# Designing a nanobody against a Rap1a/Tai family immunity protein

The target is a Rap1a/Tai family immunity protein from Lamprocystis: MSPTIRSSALATALIAVMSLSAPASAVDDSSFNYETTKDLLAVCAAGMDAQAQVAAAFGCRAFIEATVQYHDAISDRKKLKRLICYPKGATIAGARDVFLAWGQKNADNTKQMNELPVVGLVRSLAQAYPCR

The starting nanobody, numbered sequentially along its chain, is: QVQLQESGGGLVQAGGSLRLSCAASGSISDNYLGTWYRQAPGKQREWVATMYVDGDGSYASSVEGRFTLSRDNAKNTVYLQMNSLKPEDTAVYYCNLIVDGGSYWGQGTQVTVSS

Structure prediction before any mutation:
């Protein structure tokens, strides 16, 4: 229950340390609603520290795994043109890191950041691993 | 299997320069993406800079203008030139390479900037 209300005493010290170049990716409960690409980027960025951010690490991996499995399954069953052609040996961690790098480059693109998370994720992976 | 070796860290006075290297062993394609992160004690890992496959670079606002990415594809190495170093740049710096769909990390190299 608990420790959410007591942060006021520590806030003054943190304000003095924080500059305007924000550690913008403070993940919170609303990020785990996965409403936007920005939400998934925040979860995946926090999840790089899996020991300190277990929920974010599992959430990011699970989201990417589900997206990859669905894309592959639908492409195979419906004979749809694939959007993503992974190299042999590609990993979920590789996909996460591609997505994070794409997010850094596109952080100011408000339209893309507000798209559904799966849209941003697929866009980043299709750019990194185009078919052809 | 790709293995990364980071080097070039050390102790330097404020205003000084260091060049970090991230060298990949083994035979890899030239199509790799390199990212530098850093982590100070008690803080979350912070993105510093990314070099994309086309050679374009993006930088965190805290380092833009002071840090420069480059690479040498013949040596499979990404470099981070760090100029005008400040005490707040003190951290362990980690290299992440994404090559052939795999994600690889170095062990980290300590950078300490004294005033």
């Amino acid at each position: 229950m608990s420790p959410t209300i007591r942060s006021s005493a520590l806030a003054t010290a943190l304000i003095a340390v924080m500059s305007l170049s924000a550690p913008a990716s403070a993940v919170d409960d609303s990020s785990f609603n996965y409403e936007t690409t920005k939400d998934l980027l925040a979860v995946c960025a926090a999840g790089m520290d899996a020991q300190a951010q277990v929920a974010a690490a599992f959430g990011c991996r699970a989201f990417i795994e589900a997206t990859v499995q669905y894309h592959d399954a639908i492409s195979d069953r419906k004979k749809l043109k694939r959007l993503i052609c992974y190299p042999k040996g590609a990993t979920i961690a590789g996909a996460r890191d591609v997505f994070l790098a794409w997010g850094q480059k596109n952080a100011d693109n408000t339209k893309q950041m507000n798209e559904l998370p799966v849209v941003g994720l697929v866009r980043s992976l299709a750019q990194a691993y185009p078919c052809r | 299997q790709v293995q990364l070796q980071e080097s070039g860290g050390g102790l330097v006075q404020a205003g000084g320069s260091l060049r970090l290297s991230c060298a990949a062993s083994g035979s890899i394609s030239d199509n790799y993406l390199g990212t530098w992160y850093r982590q100070a004690p008690g803080k979350q890992r912070e993105w510093v800079a990314t070099m994309y496959v086309d050679g374009d670079g993006s930088y965190a606002s805290s380092v833009e203008g002071r840090f420069t990415l480059s690479r040498d594809n013949a040596k499979n190495t990404v470099y981070l030139q760090m100029n005008s170093l400040k005490p707040e740049d003190t951290a362990v710096y980690y290299c992440n390479l994404i090559v052939d769909g795999g994600s690889y990390w170095g062990q980290g190299t300590q950078v300490t900037v004294s005033s």

Every structure and binding effect here comes from computer prediction, not laboratory measurement.

## CDR3 and CDR2 at the target surface

How would binding shift if the binder took on D100L in CDR3?

Prediction: It would likely weaken sharply. The binder's Asp100 only grazes the target loop from Pro87 to Ala90, yet with leucine the model cannot place the binder reliably. Such faint contacts do not explain the loss, though this exposed spot may prefer a polar side chain.

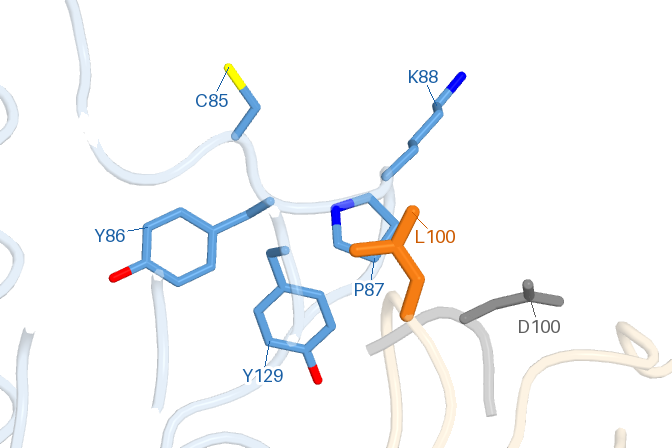
D100L overlaid on the earlier pose near target Pro87, Lys88 and Tyr129, with the old side chain gray, the new one orange and target residues blue. These views use one predicted model apiece and draw its polar contacts as dashes; the description keeps to bonds found in a majority of the models.

Imagine a binder that differs from the starting design only by S103H, also in CDR3. How would its affinity compare?

Prediction: It would be much lower. The binder's Ser103 hydrogen-bonds to Asp97 on a target helix, while the histidine version has no dependable binding pose. Histidine can donate hydrogen bonds too, but its ring may be too bulky to stand in for a small hydroxyl.

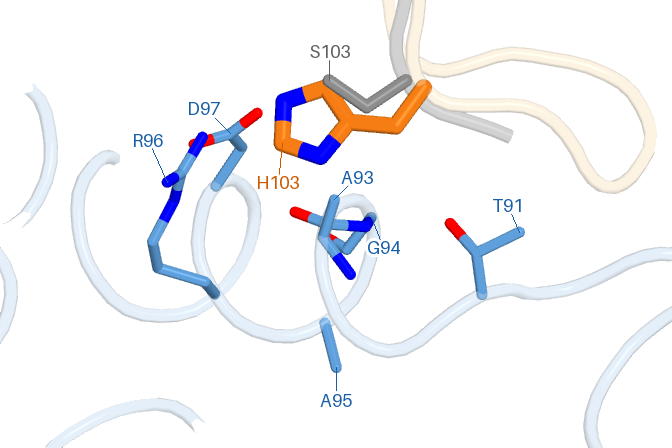
S103H overlaid on the earlier pose near target Ala93, Gly94 and Asp97.

Does Y52F, in CDR2, compromise binding relative to the starting design?

Prediction: Yes, severely. The binder's Tyr52 rests against target Ala101 and Lys105 and hydrogen-bonds to the Ala101 backbone. Phenylalanine keeps the ring but lacks the hydroxyl, and no convincing complex emerges, suggesting that a polar tip matters here.

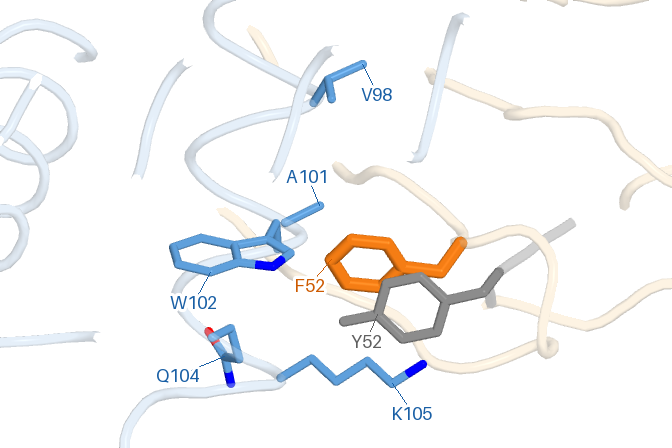
Y52F beside target Ala101, Gln104 and Lys105.

In the next round, does the CDR3 variant I98G still hold onto the target as well as before?

Prediction: No, it holds on far less well. The binder's Ile98 lies against target Asp97 and Val98, and with glycine the pose becomes uncertain. Removing the side chain probably leaves a gap and loosens the loop.

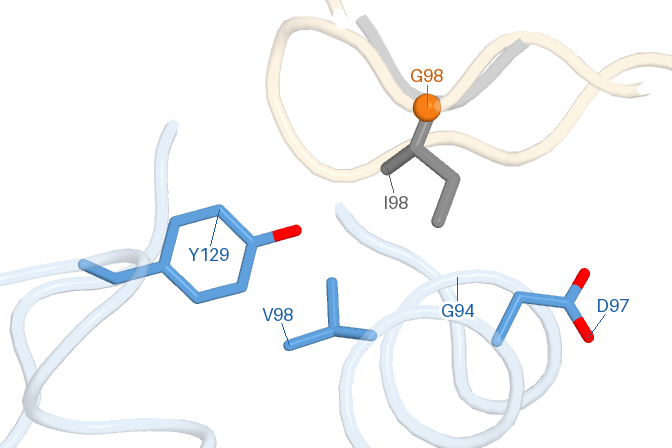
I98G overlaid on the earlier pose near target Gly94, Asp97 and Val98.

## CDR3 along the target loop

Does G102V leave the target bound more firmly than the starting design does?

Prediction: Yes, much more firmly. Glycine and valine alike only brush target Gly89 and Thr91, so the contact changes lie elsewhere. The binder's Ser103 now presses against target Asp97, its framework Trp105 hydrogen-bonds to that same aspartate, and its Ser58 meets target Lys105. Binder Tyr37 loses target Met48, and binder Tyr52 loses its packing against target Ala101.

Valine allows fewer backbone shapes than glycine, so it may steady CDR3 in a useful conformation. This variant becomes the best design so far.

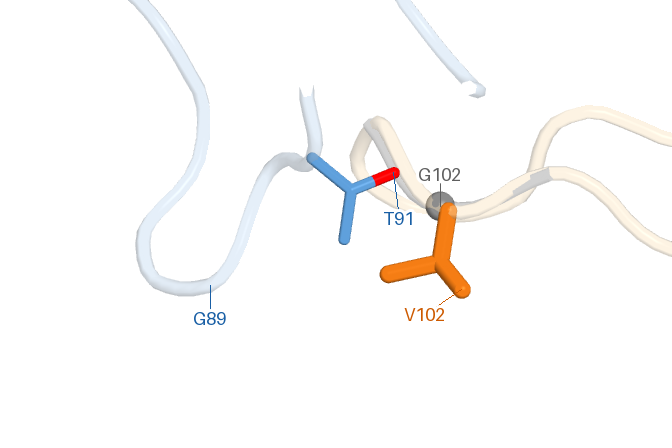
G102V beside target Gly89 and Thr91.

How would binding shift if this new design took on G101D, one position earlier?

Prediction: It would likely weaken greatly. The binder's Gly101 forms a backbone-to-backbone hydrogen bond with target Thr91, and aspartate leaves the model without a trustworthy pose. Such a close approach may leave no space for a side chain.

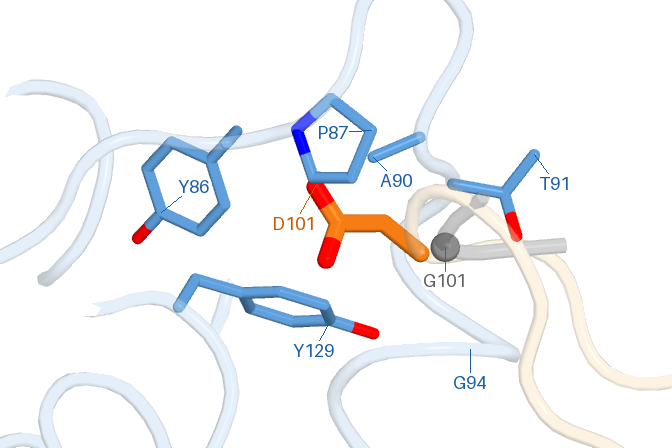
G101D overlaid on the earlier pose near target Ala90, Thr91 and Tyr129.

Imagine the best design so far with only G101S added. How would its affinity compare?

Prediction: It would be far lower. Serine is small and uncharged, yet the pose that pairs binder Gly101 with target Thr91 again gives way to uncertainty. Charge alone therefore seems an unlikely cause; the position probably needs glycine's tiny size or backbone freedom.

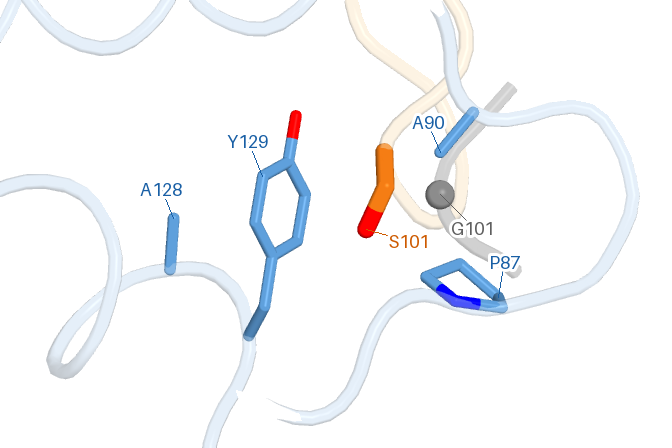
G101S near target Pro87, Ala90 and Tyr129.

## CDR1 and CDR3 side chains

Does L33Y, in CDR1, compromise binding relative to the best design so far?

Prediction: No, it roughly matches it. In this design the binder's Leu33 has no consistent partner. Tyrosine reaches target Ala128, and binder Tyr52 settles back against target Ala101, but the added contacts bring no clear benefit. Leucine stays.

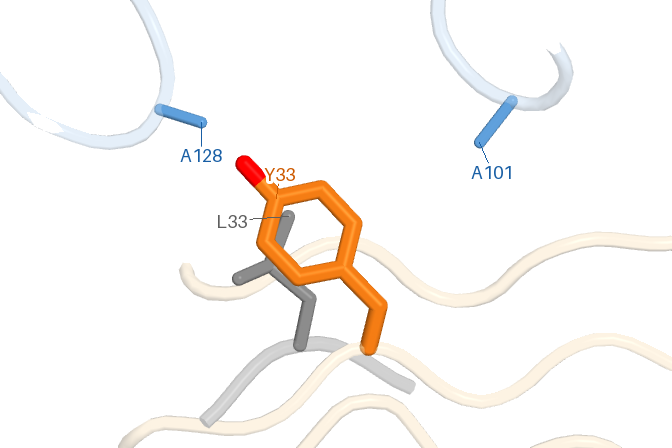
L33Y with target Ala101 and Ala128.

Does the CDR3 variant I98M still hold onto the target as well as before?

Prediction: No, its hold is much weaker. The binder's Ile98 sits against target Asp97 and Val98, whereas methionine yields no reliable pose. Both are hydrophobic, so shape may be the issue: methionine is long and flexible, while isoleucine branches close to the backbone.

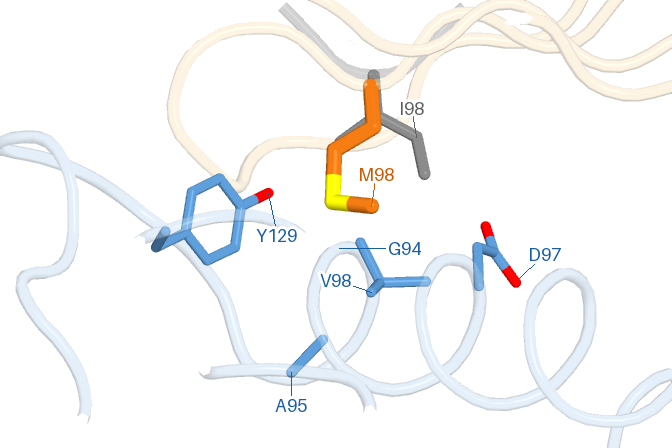
I98M overlaid on the earlier pose near target Gly94, Asp97 and Val98.

Does D100W leave the target bound more firmly than the best design so far does?

Prediction: No, less firmly. Where the binder's Asp100 skims the target loop, tryptophan lies against target Pro87. That contact apparently fails to make up for losing aspartate. As with leucine, a hydrophobic replacement seems ill suited to this spot.

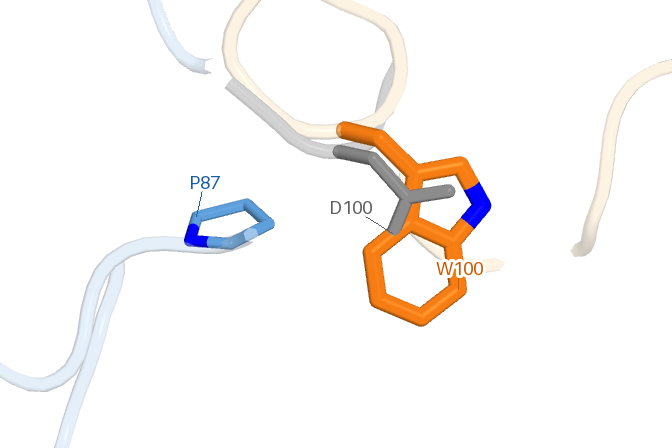
D100W beside target Pro87.

How would binding shift if the binder took on I98V?

Prediction: It would probably strengthen. The side chain trades contact with target Asp97 and Val98 for contact with target Gly94. The binder's framework Tyr37 and Arg45 both come to rest on target Met48, and its Asn96 hydrogen-bonds to target Asp97, although its Ser103 stops packing against that residue.

Valine keeps isoleucine's branching with one carbon fewer, which may let the binder seat more snugly against the helix. The swap joins G102V in the best design so far.

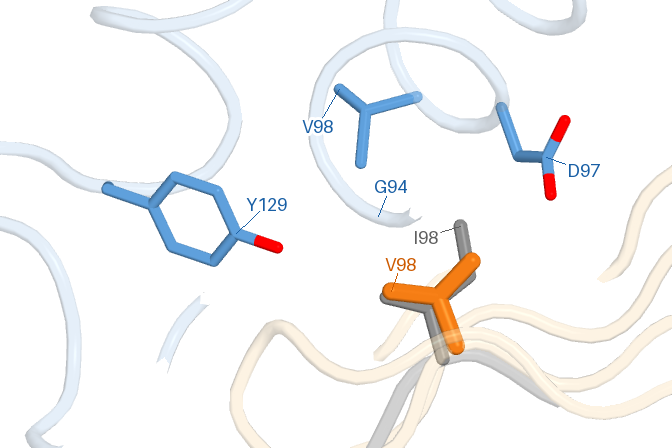
I98V with target Gly94, Asp97, Val98 and Tyr129.

Imagine changing that same binder position again, with V98P. How would the affinity compare?

Prediction: It would be much lower. Proline contacts target Asp97 and Val98 in place of Gly94, and binder Arg45 loses target Met48. Target Lys105 gains a salt bridge from binder Asp54 and a hydrogen bond to its backbone from binder Tyr52, but these do not compensate. Proline's ring and missing backbone NH may distort the start of CDR3.

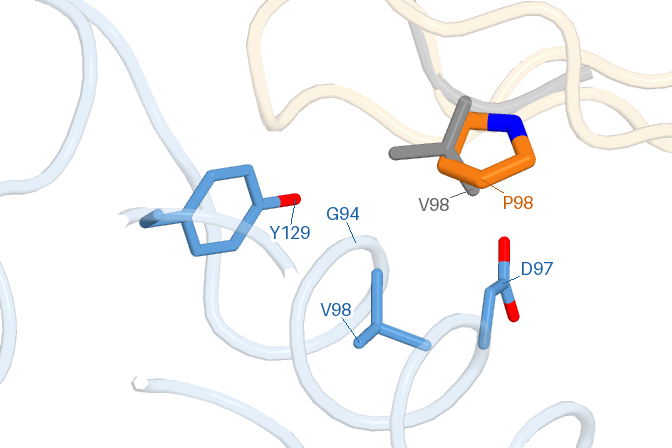
V98P with target Gly94, Asp97, Val98 and Tyr129.

## CDR1 and CDR2 around the rim

Does S29P, in CDR1, compromise binding relative to the best design so far?

Prediction: No, binding is about the same. Neither serine nor proline keeps in touch with the target, which probably explains the tolerance. The contact between binder Val98 and target Gly94 drops out without evident cost, and the swap is not kept.

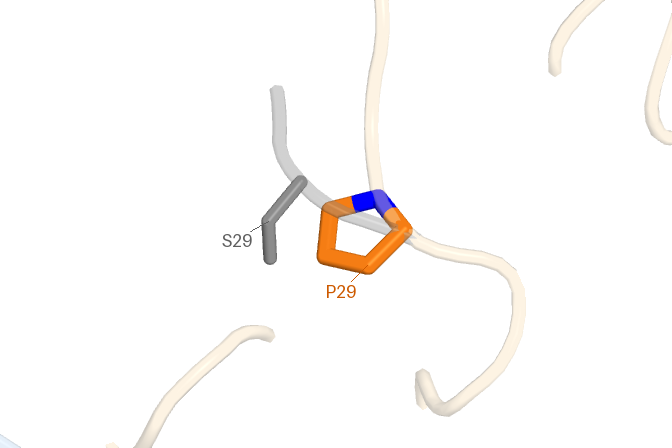
S29P, with no target residue near enough to be drawn.

Does the CDR2 variant Y52R still hold onto the target as well as before?

Prediction: Yes, about as well. By now the binder's Tyr52 simply leans on target Lys105, without its original hydrogen bond, while arginine lightly touches target Gln127 and Ala128. Arginine has the polar tip that phenylalanine lacked, but the surrounding design has also changed, so either could explain the contrast. Tyrosine remains.

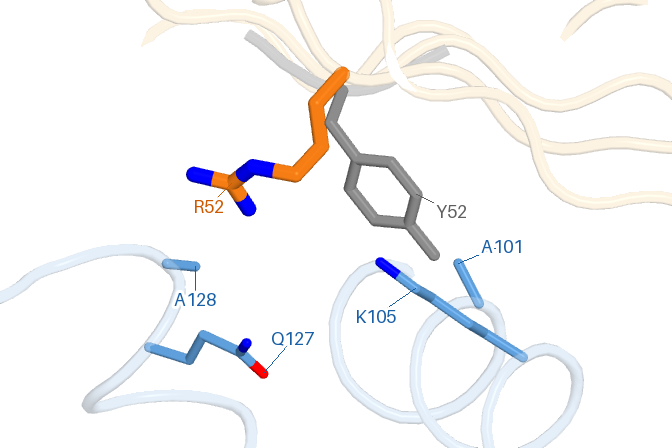
Y52R with target Lys105, Gln127 and Ala128.

Does S58G, also in CDR2, leave the target bound more firmly than the best design so far does?

Prediction: No, about as firmly. The binder's Ser58 now only grazes target Lys105, as does glycine. Binder Trp47 gains contact with that lysine, while binder Tyr52 packs against target Gln127 and binder Asp56 hydrogen-bonds to it. Meanwhile binder Tyr37 and Arg45 leave target Met48, and binder Asn96 loses its hydrogen bond to target Asp97. Gains and losses seem to cancel, and serine is retained.

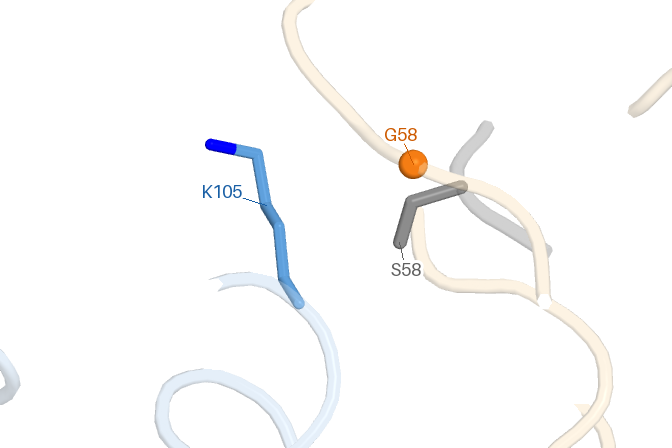
S58G beside target Lys105.

## The whole interface

The best design overall carries G102V and I98V, has a confidently modelled interface, and is predicted to bind far better than the starting nanobody.

Its sequence is: QVQLQESGGGLVQAGGSLRLSCAASGSISDNYLGTWYRQAPGKQREWVATMYVDGDGSYASSVEGRFTLSRDNAKNTVYLQMNSLKPEDTAVYYCNLVVDGVSYWGQGTQVTVSS

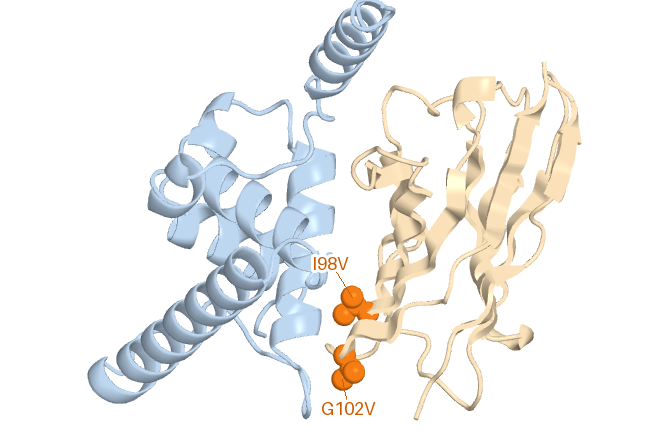
The final complex, with the target pale blue, the binder pale orange and the side chains that differ from the start as orange spheres.

The predictions favor a binder whose CDR3 fits closely against the target's Thr91 and the helix just after it. Binder position 101 does best as glycine, pairing its backbone with target Thr91, and position 102 as valine, which may steady the loop. Position 98 suits a compact, branched hydrophobic side chain, with valine against target Gly94 the best tried. Small polar groups, binder Asn96 and Ser103, supply hydrogen bonds to target Asp97.

Around this core, the binder's framework Tyr37, Arg45 and Trp105 cover target Met48, and its Trp47 meets target Gln104, though none of these was swapped. Binder Leu33 rests on target Val98 in the final model, and binder Tyr52 on target Lys105. Binder positions 29, 33 and 58 tolerate the swaps tried, and 52 accepts tyrosine or arginine.

The predictions argue against adding a side chain at binder position 101, and against histidine at 103, hydrophobic replacements for Asp100, and glycine, methionine or proline at 98. Phenylalanine at 52 also fares badly, at least in the starting design. Overall they favor small adjustments to the shape of CDR3 over larger side chains that merely add contacts.